The target is single-stranded DNA-binding protein: MPGINKAILVGNICREPELRYLPGEIAVLNFMVATTEHIFKNGTPTEHTEKHSVIMWRNLAEIAYKQLRNGQLIYVEGKFRTRCAESKENIRSYHTEIVADHFKLLGRTKDFDTSVQPVREADAAR

The starting design is a 64-residue minibinder: SREEQERTLREIHRLLHDFLRRLAAEISRKFGIPASVEPRKEGGVHMLYFSVGKVRWVLTLKLR

The two are predicted to dock like this:
Amino acid sequence: MPGINKAILVGNICREPELRYLPGEIAVLNFMVATTEHIFKNGTPTEHTEKHSVIMWRNLAEIAYKQLRNGQLIYVEGKFRTRCAESKENIRSYHTEIVADHFKLLGRTKDFDTSVQPVREADAAR
Amino acid sequence: SREEQERTLREIHRLLHDFLRRLAAEISRKFGIPASVEPRKEGGVHMLYFSVGKVRWVLTLKLR
Repeated sequence: MPGINKAILVGNICREPELRYLPGEIAVLNFMVATTEHIFKNGTPTEHTEKHSVIMWRNLAEIAYKQLRNGQLIYVEGKFRTRCAESKENIRSYHTEIVADHFKLLGRTKDFDTSVQPVREADAAR
Repeated sequence: SREEQERTLREIHRLLHDFLRRLAAEISRKFGIPASVEPRKEGGVHMLYFSVGKVRWVLTLKLR
């Protein structure tokens, strides 16, 4: 059965990108992106921030390392990847990250709002 | 500056439009469900109308 695995983020880099090389001269870049939304929790306005792990590989990693800095507003596009790690005591831990295949540095726009809402006129199929 | 903020907002709108366009095409190809995206702008508010079958959603971007 075919599926779709797509992820996008628009947010701020919140951890300085780290470039590493694995055996075979394979570049990997790791950083984090913070996204903040305004929600209501029990009638109280609250800010909720999520931090997302982002990985880039090979040529993209090297290109991004030259440009990306902590604090920048960034667009990231890729897919979710969940890996499993097991300790010596057979305790499994799961780590979800976004494997990016595209990014774009954005200016300094911290004062915008987004919303996603159904459109009732187009959804007249009740 | 205000002009830089608007330029950034337009770029975000373009990037999301391109992403949703490619997503709509993939949905149509893989599942045979009609899907589309239509960008709009009204009074400083940028919108993307995304349709999948009979379901339609709007993504809205604006400066605070």

The site has two parts. The binder's first helix lies across the target's N-terminus and a sheet face bearing Ile8, Val10, Tyr75, Glu77 and Lys104. The binder's third strand pairs with the target's extended stretch from Asp113 to Val119. Every structure and binding outcome here comes from computation, and nothing has been measured. Each trial makes two replacements in the binder and is compared with the current lead, initially the starting design.

## Trial 1: Phe19 and Thr60

With tryptophan in place of Phe19 and glycine in place of Thr60, computed binding goes down. The larger ring meets the same target residues, Lys6, Ile8 and Glu77, and glycine keeps the backbone hydrogen bond to target Ser115. Binder Trp57, however, loses contact with target Gln117. Glycine's flexibility may loosen the strand, or tryptophan may crowd the helix face.

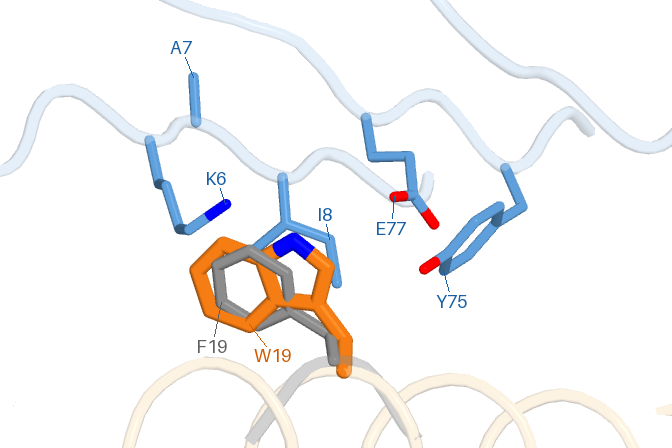
Tryptophan in place of Phe19 near target Lys6, Ile8 and Glu77, with the old side chain gray, the new one orange and target residues blue. These views use one predicted model apiece and draw its polar contacts as dashes; the discussion ignores those that don't recur across predictions.

## Trial 2: Leu15 and Val55

Glutamine in place of Leu15 and glutamate in place of Val55 have a strongly negative predicted effect. Glutamine still lies against target Tyr75 and Lys104 and adds a hydrogen bond to target His102, which may be poor compensation for burying a polar group. Position 55 has no lasting target contact either way, but nearby Val58 loses its packing against target Gln117.

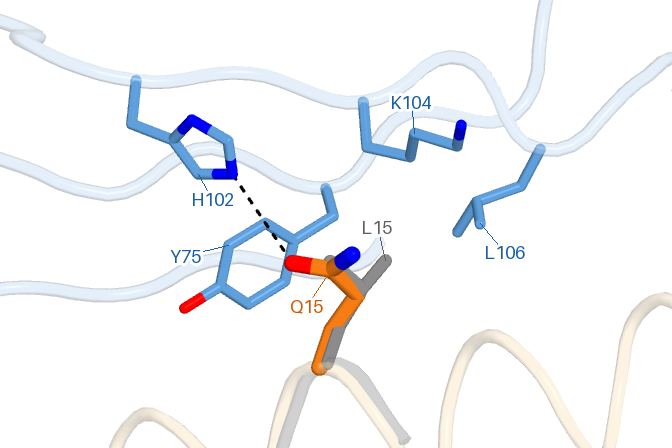
Glutamine in place of Leu15 beside target Tyr75, His102 and Lys104.

## Trial 3: Leu9 and Glu11

Aspartate in place of Leu9 and phenylalanine in place of Glu11 give a design far inferior by the score. No reliable complex is predicted. Leu9 had rested against target Phe112, an unlikely partner for a carboxylate, and Glu11 had formed a salt bridge with target Lys104 that phenylalanine cannot make.

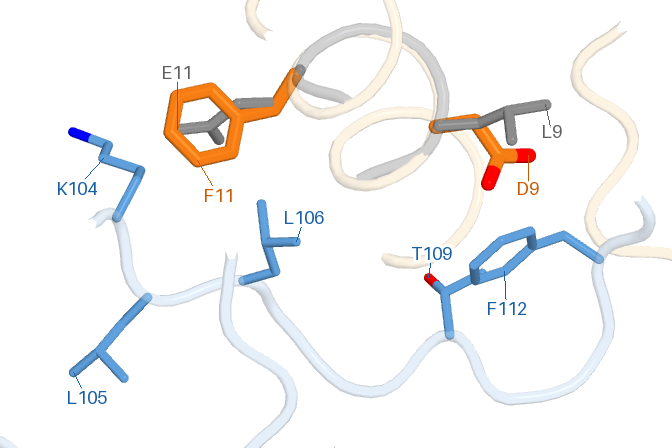
Aspartate in place of Leu9 and phenylalanine in place of Glu11, overlaid on the earlier pose near target Lys104, Leu106 and Phe112.

## Trial 4: Phe19 and Lys54

With proline in place of Phe19 and arginine in place of Lys54, the design scores far below the current lead. Its placement becomes uncertain. Lys54 only grazed target Asp123, so proline is the likelier cause: it removes the ring covering target Ile8 and interrupts the helix's backbone hydrogen bonding.

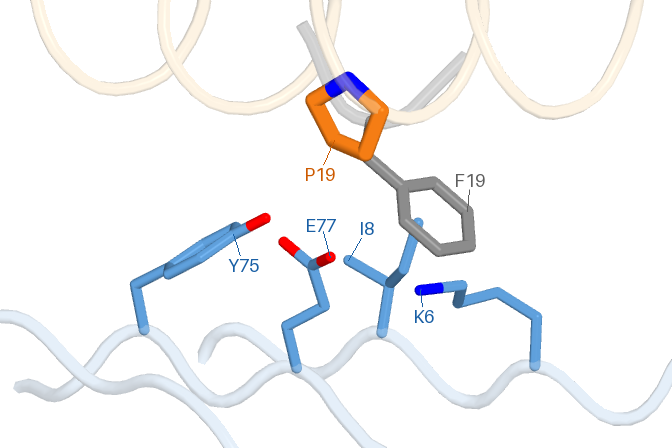
Proline in place of Phe19 near target Lys6, Ile8 and Glu77.

## Trial 5: Leu23 and Leu63

The predicted effect of phenylalanine in place of Leu23 and isoleucine in place of Leu63 is negative. The new ring reaches target Lys6 as well as Ile4, and isoleucine turns a glancing contact with target Phe112 into packing. Yet binder Arg22 now sits close to target Lys6, and repulsion between these positive charges may offset the added packing.

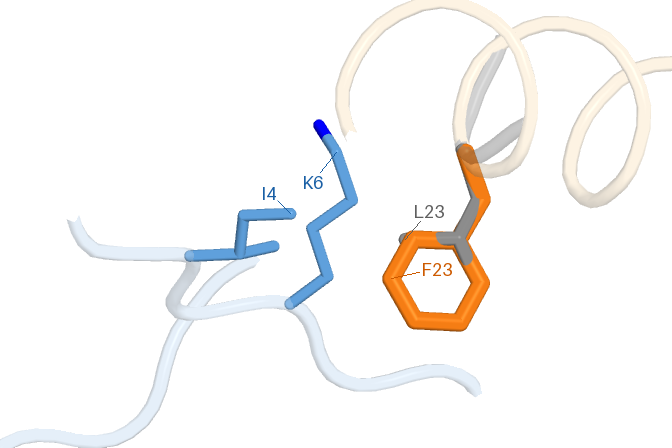
Phenylalanine in place of Leu23 beside target Ile4 and Lys6.

## Trial 6: Phe31 and Arg56

Histidine in place of Phe31 and tyrosine in place of Arg56 send computed binding sharply down. The model finds no dependable arrangement. Phe31 had covered target Pro2, Gly3 and Ile4, while Arg56 made both backbone and packing contacts with target Val119. A more polar ring at the first site or a stiffer side chain at the second could be responsible.

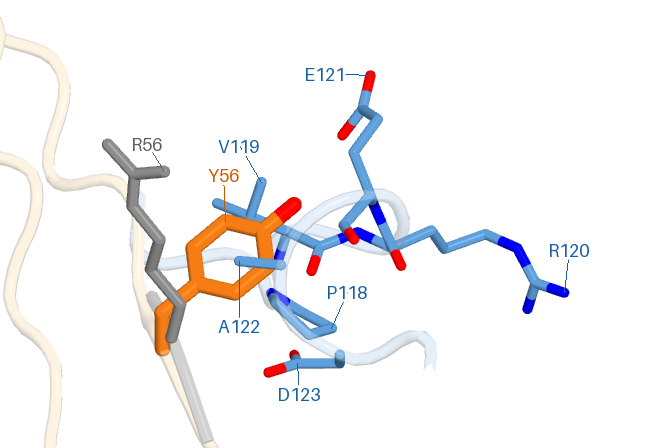
Tyrosine in place of Arg56, overlaid on the earlier pose near target Pro118, Val119 and Arg120.

## Trial 7: Glu11 and Leu61

A design with glutamine in place of Glu11 and isoleucine in place of Leu61 scores far below the current lead. The neutral amide stays against target Leu106 but gives up the salt bridge to target Lys104. Isoleucine, branched nearer the backbone, loses leucine's contact with target Thr114. The binder also shifts, pulling its Leu9 and Ile12 off target Phe112, and Ile12 off target Val10, so modest changes appear to unsettle a whole hydrophobic cluster.

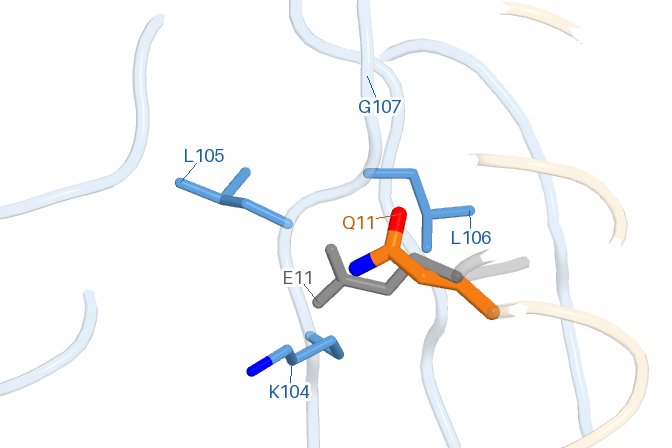
Glutamine in place of Glu11 near target Lys104 and Leu106.

## Trial 8: Phe19 and Val58

With lysine in place of Phe19 and tryptophan in place of Val58, the predicted effect is strongly negative. No convincing complex emerges. Lysine would bring a charge to hydrophobic target Ile8 and positive target Lys6, while tryptophan may be too bulky where valine fitted against target Gln117 and Val119.

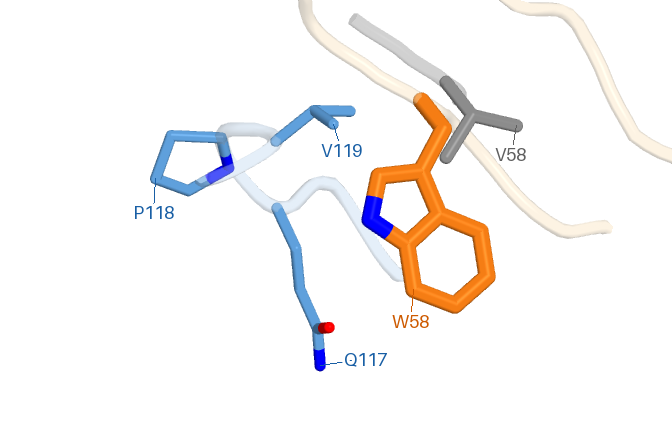
Tryptophan in place of Val58 near target Gln117, Pro118 and Val119.

## Trial 9: Leu15 and Lys62

Asparagine in place of Leu15 and leucine in place of Lys62 prove far inferior by the score. The binder has no well-defined position. As in trial 2, an amide replaces the hydrocarbon lying against target Tyr75 and Lys104. Leucine also removes a positive charge beside target Asp113, so either change may contribute.

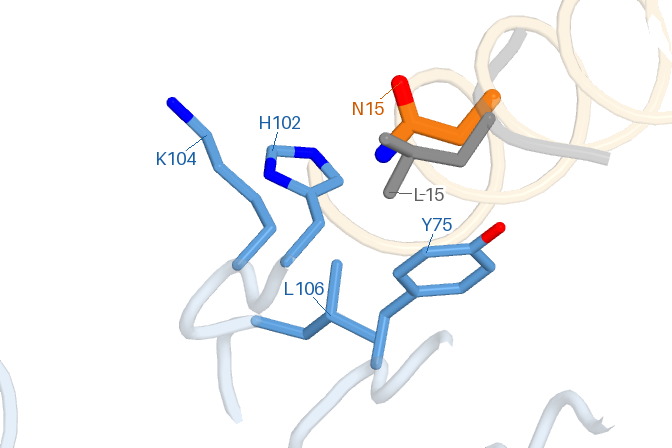
Asparagine in place of Leu15, overlaid on the earlier pose near target Tyr75 and Lys104.

## Trial 10: Gln5 and Lys62

With serine in place of Gln5 and arginine in place of Lys62, computed binding goes up. Glutamine had brushed target Thr109 and Asp111, whereas serine brushes only Thr109. Arginine keeps the positive charge and the backbone hydrogen bond to target Asp113, though not lysine's packing there. These contacts do not explain the gain. Both replacements pass into the current lead.

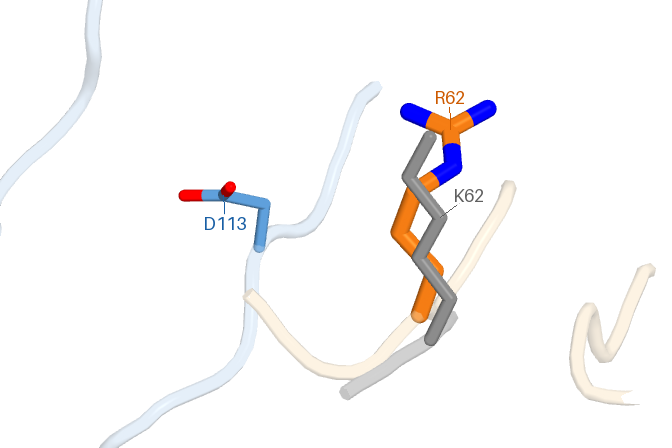
Arginine in place of Lys62 beside target Asp113.

## Trial 11: Glu11 and Thr60

Arginine in place of Glu11 and leucine in place of Thr60 score below the current lead. Glu11 lacks its salt bridge in the lead's model but touches target Leu106. Arginine keeps that contact and adds a hydrogen bond to the backbone of target Leu105, though its charge may be unwelcome near target Lys104. Leucine preserves the pairing with target Ser115 but lacks threonine's hydroxyl and strand-favoring branch.

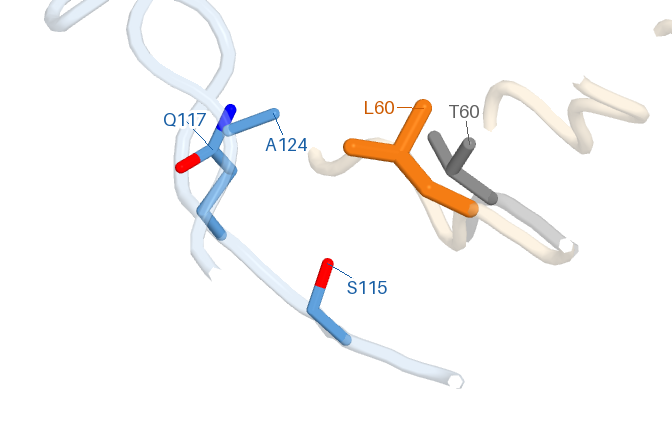
Leucine in place of Thr60 near target Ser115 and Gln117.

## Trial 12: Thr8 and Trp57

Computed binding falls steeply with methionine in place of Thr8 and glutamate in place of Trp57. The complex can no longer be modelled reliably. Thr8 only skimmed target Leu73 and Leu106 in the current lead, whereas Trp57 spanned target Val116, Gln117 and Pro118. Exchanging that broad ring for a charge is the more plausible cause.

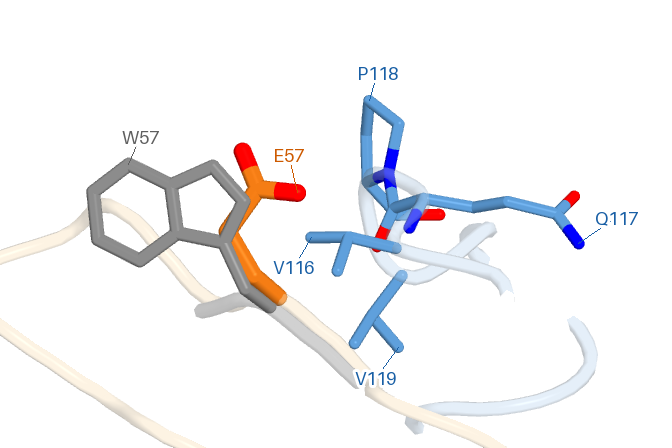
Glutamate in place of Trp57 near target Val116, Gln117 and Pro118.

## Trial 13: Lys30 and Phe31

Methionine in place of Lys30 and alanine in place of Phe31 leave computed binding about level, and the current lead stays. Lysine's hydrogen bond to the backbone of target Gly3 disappears, as does the ring's packing against target Pro2, Gly3 and Ile4. Methionine now covers those same residues, apparently standing in for its neighbor. Elsewhere, binder Ser5 and Thr8 gain hydrogen bonds to the backbones of target Lys110 and Gly107, respectively, while binder Arg64 loses one to target His38.

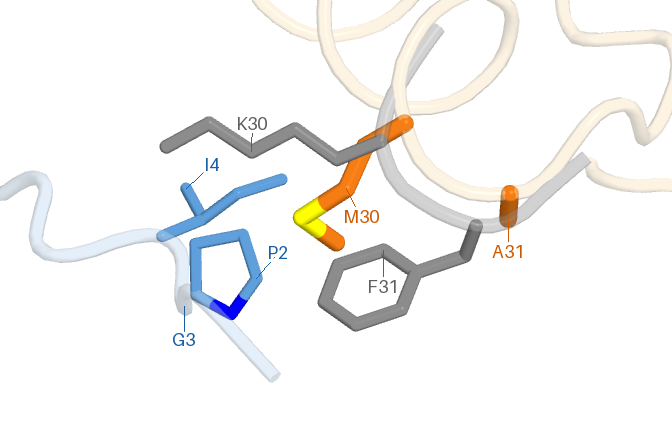
Methionine in place of Lys30 and alanine in place of Phe31 near target Pro2, Gly3 and Ile4.

## Trial 14: Arg14 and Arg40

Glutamate in place of Arg14 and alanine in place of Arg40 are superior by the score. Neither new side chain makes steady contact with the target, but Arg40 had been close to target Arg126, so alanine probably relieves repulsion. The changes at binder Ser5, Thr8 and Arg64 recur from trial 13, which makes them a doubtful explanation. This design becomes the current lead.

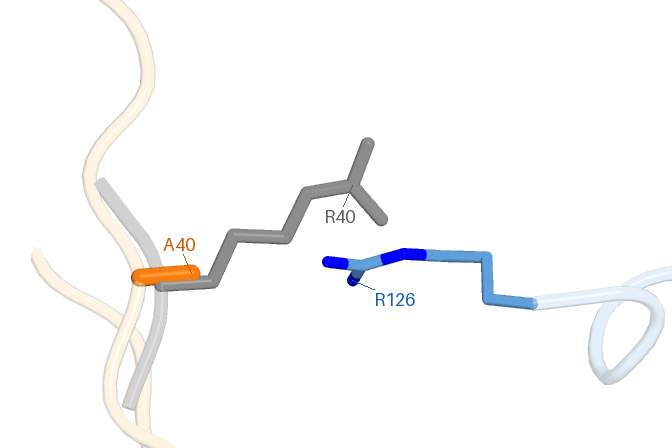
Alanine in place of Arg40 near target Arg126.

## Trial 15: Phe19 and Arg56

With leucine in place of Phe19 and lysine in place of Arg56, the design is far inferior by the score. Leucine still touches target Lys6, Ile8 and Glu77, and lysine retains both contacts with target Val119. However, binder Glu26 loses its salt bridge to target Lys6, which now lies near binder Arg22. The phenyl ring may have helped hold these charges in a favorable arrangement.

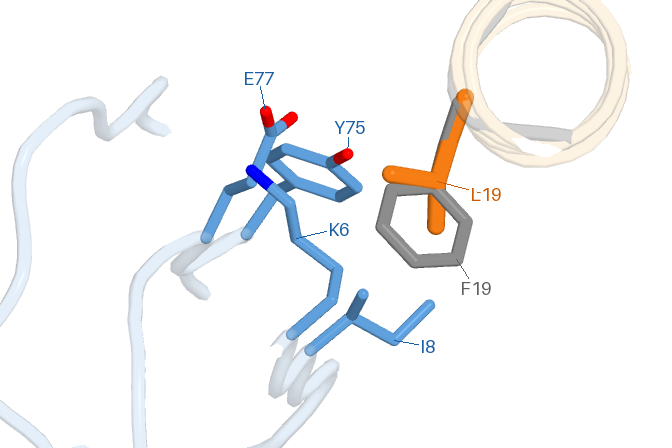
Leucine in place of Phe19 beside target Lys6, Ile8 and Glu77.

## Trial 16: Arg2 and His46

Glutamate in place of Arg2 and tyrosine in place of His46 have a positive predicted effect. Arg2 had faced the like charge of target Lys110, and glutamate forms a salt bridge there instead. Position 46 stays out of regular contact with the target, so the charge reversal is the likelier source of the gain. The current lead takes on both replacements.

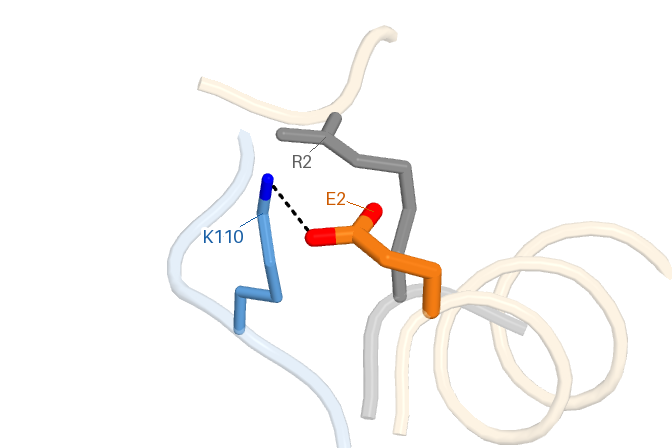
Glutamate in place of Arg2 beside target Lys110.

## Trial 17: Ile12 and Arg64

Leucine in place of Ile12 and phenylalanine in place of Arg64 score far below the current lead. Leucine keeps target Val10 and Phe112 but loses Leu106. Phenylalanine retains backbone pairing with target Asp111, yet forfeits salt bridges to target Asp111 and Asp113 and contacts with target His38 and Lys110. Binder Thr60 and Leu61 also lose contacts, suggesting a loosened strand.

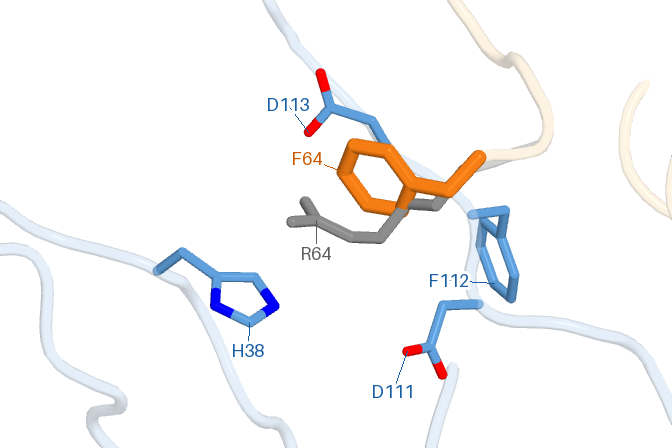
Phenylalanine in place of Arg64 near target His38, Asp111, Phe112 and Asp113.

## Trial 18: Leu16 and Glu26

With arginine in place of both Leu16 and Glu26, computed binding drops sharply. The prediction yields no trustworthy pose. Leu16 lay at the edge of target Ile8 and Tyr75, where a long, charged side chain may fit poorly. Reversing the charge at position 26 would turn a salt bridge with target Lys6 into repulsion.

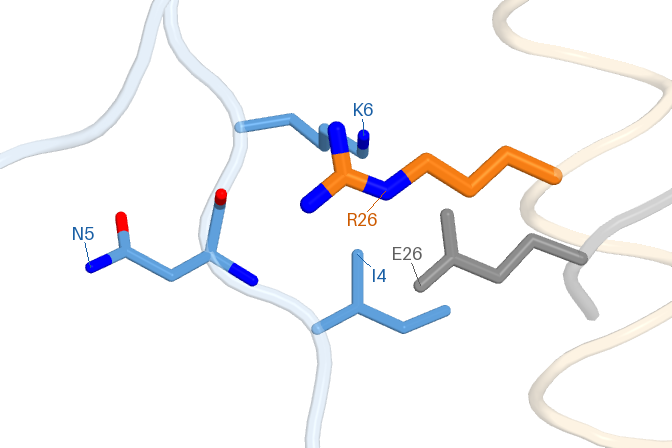
Arginine in place of Glu26, overlaid on the earlier pose near target Ile4 and Lys6.

The best design overall comes from trial 16 and carries Glu2, Ser5, Glu14, Ala40, Tyr46 and Arg62. It scores far above the starting design, and its interface is predicted with confidence.

Its sequence is: SEEESERTLREIHELLHDFLRRLAAEISRKFGIPASVEPAKEGGVYMLYFSVGKVRWVLTLRLR

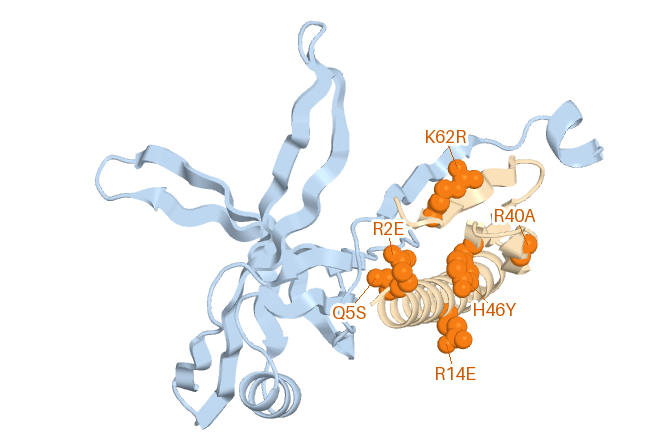
The final complex, with the target pale blue, the binder pale orange and side chains that differ from the start as orange spheres.

Because replacements came in pairs, preferences at single positions remain inferences. Along the binder's helix, the predictions favor a hydrophobic face: Leu9 and Ile12 against target Phe112, Leu15 against target Tyr75, and Phe19 over target Ile8. The target's N-terminus appears to accept nonpolar cover from binder position 30 or 31. Around this face, they favor complementary charges, with binder Glu2, Glu11 and Glu26 opposite target Lys110, Lys104 and Lys6, and binder Arg22 opposite target Glu77.

Along the binder's strand, the predictions favor unbroken backbone pairing, with Trp57 across target Val116 to Pro118, compact Val58 against target Val119, Thr60 beside target Ser115, Leu61 against target Phe112 and Thr114, and Arg64 between target Asp111 and Asp113. They disfavor polar groups on the hydrophobic face, proline within the helix, reshaping side chains that already fit, and positive charges near target Lys6, Lys110 or Arg126.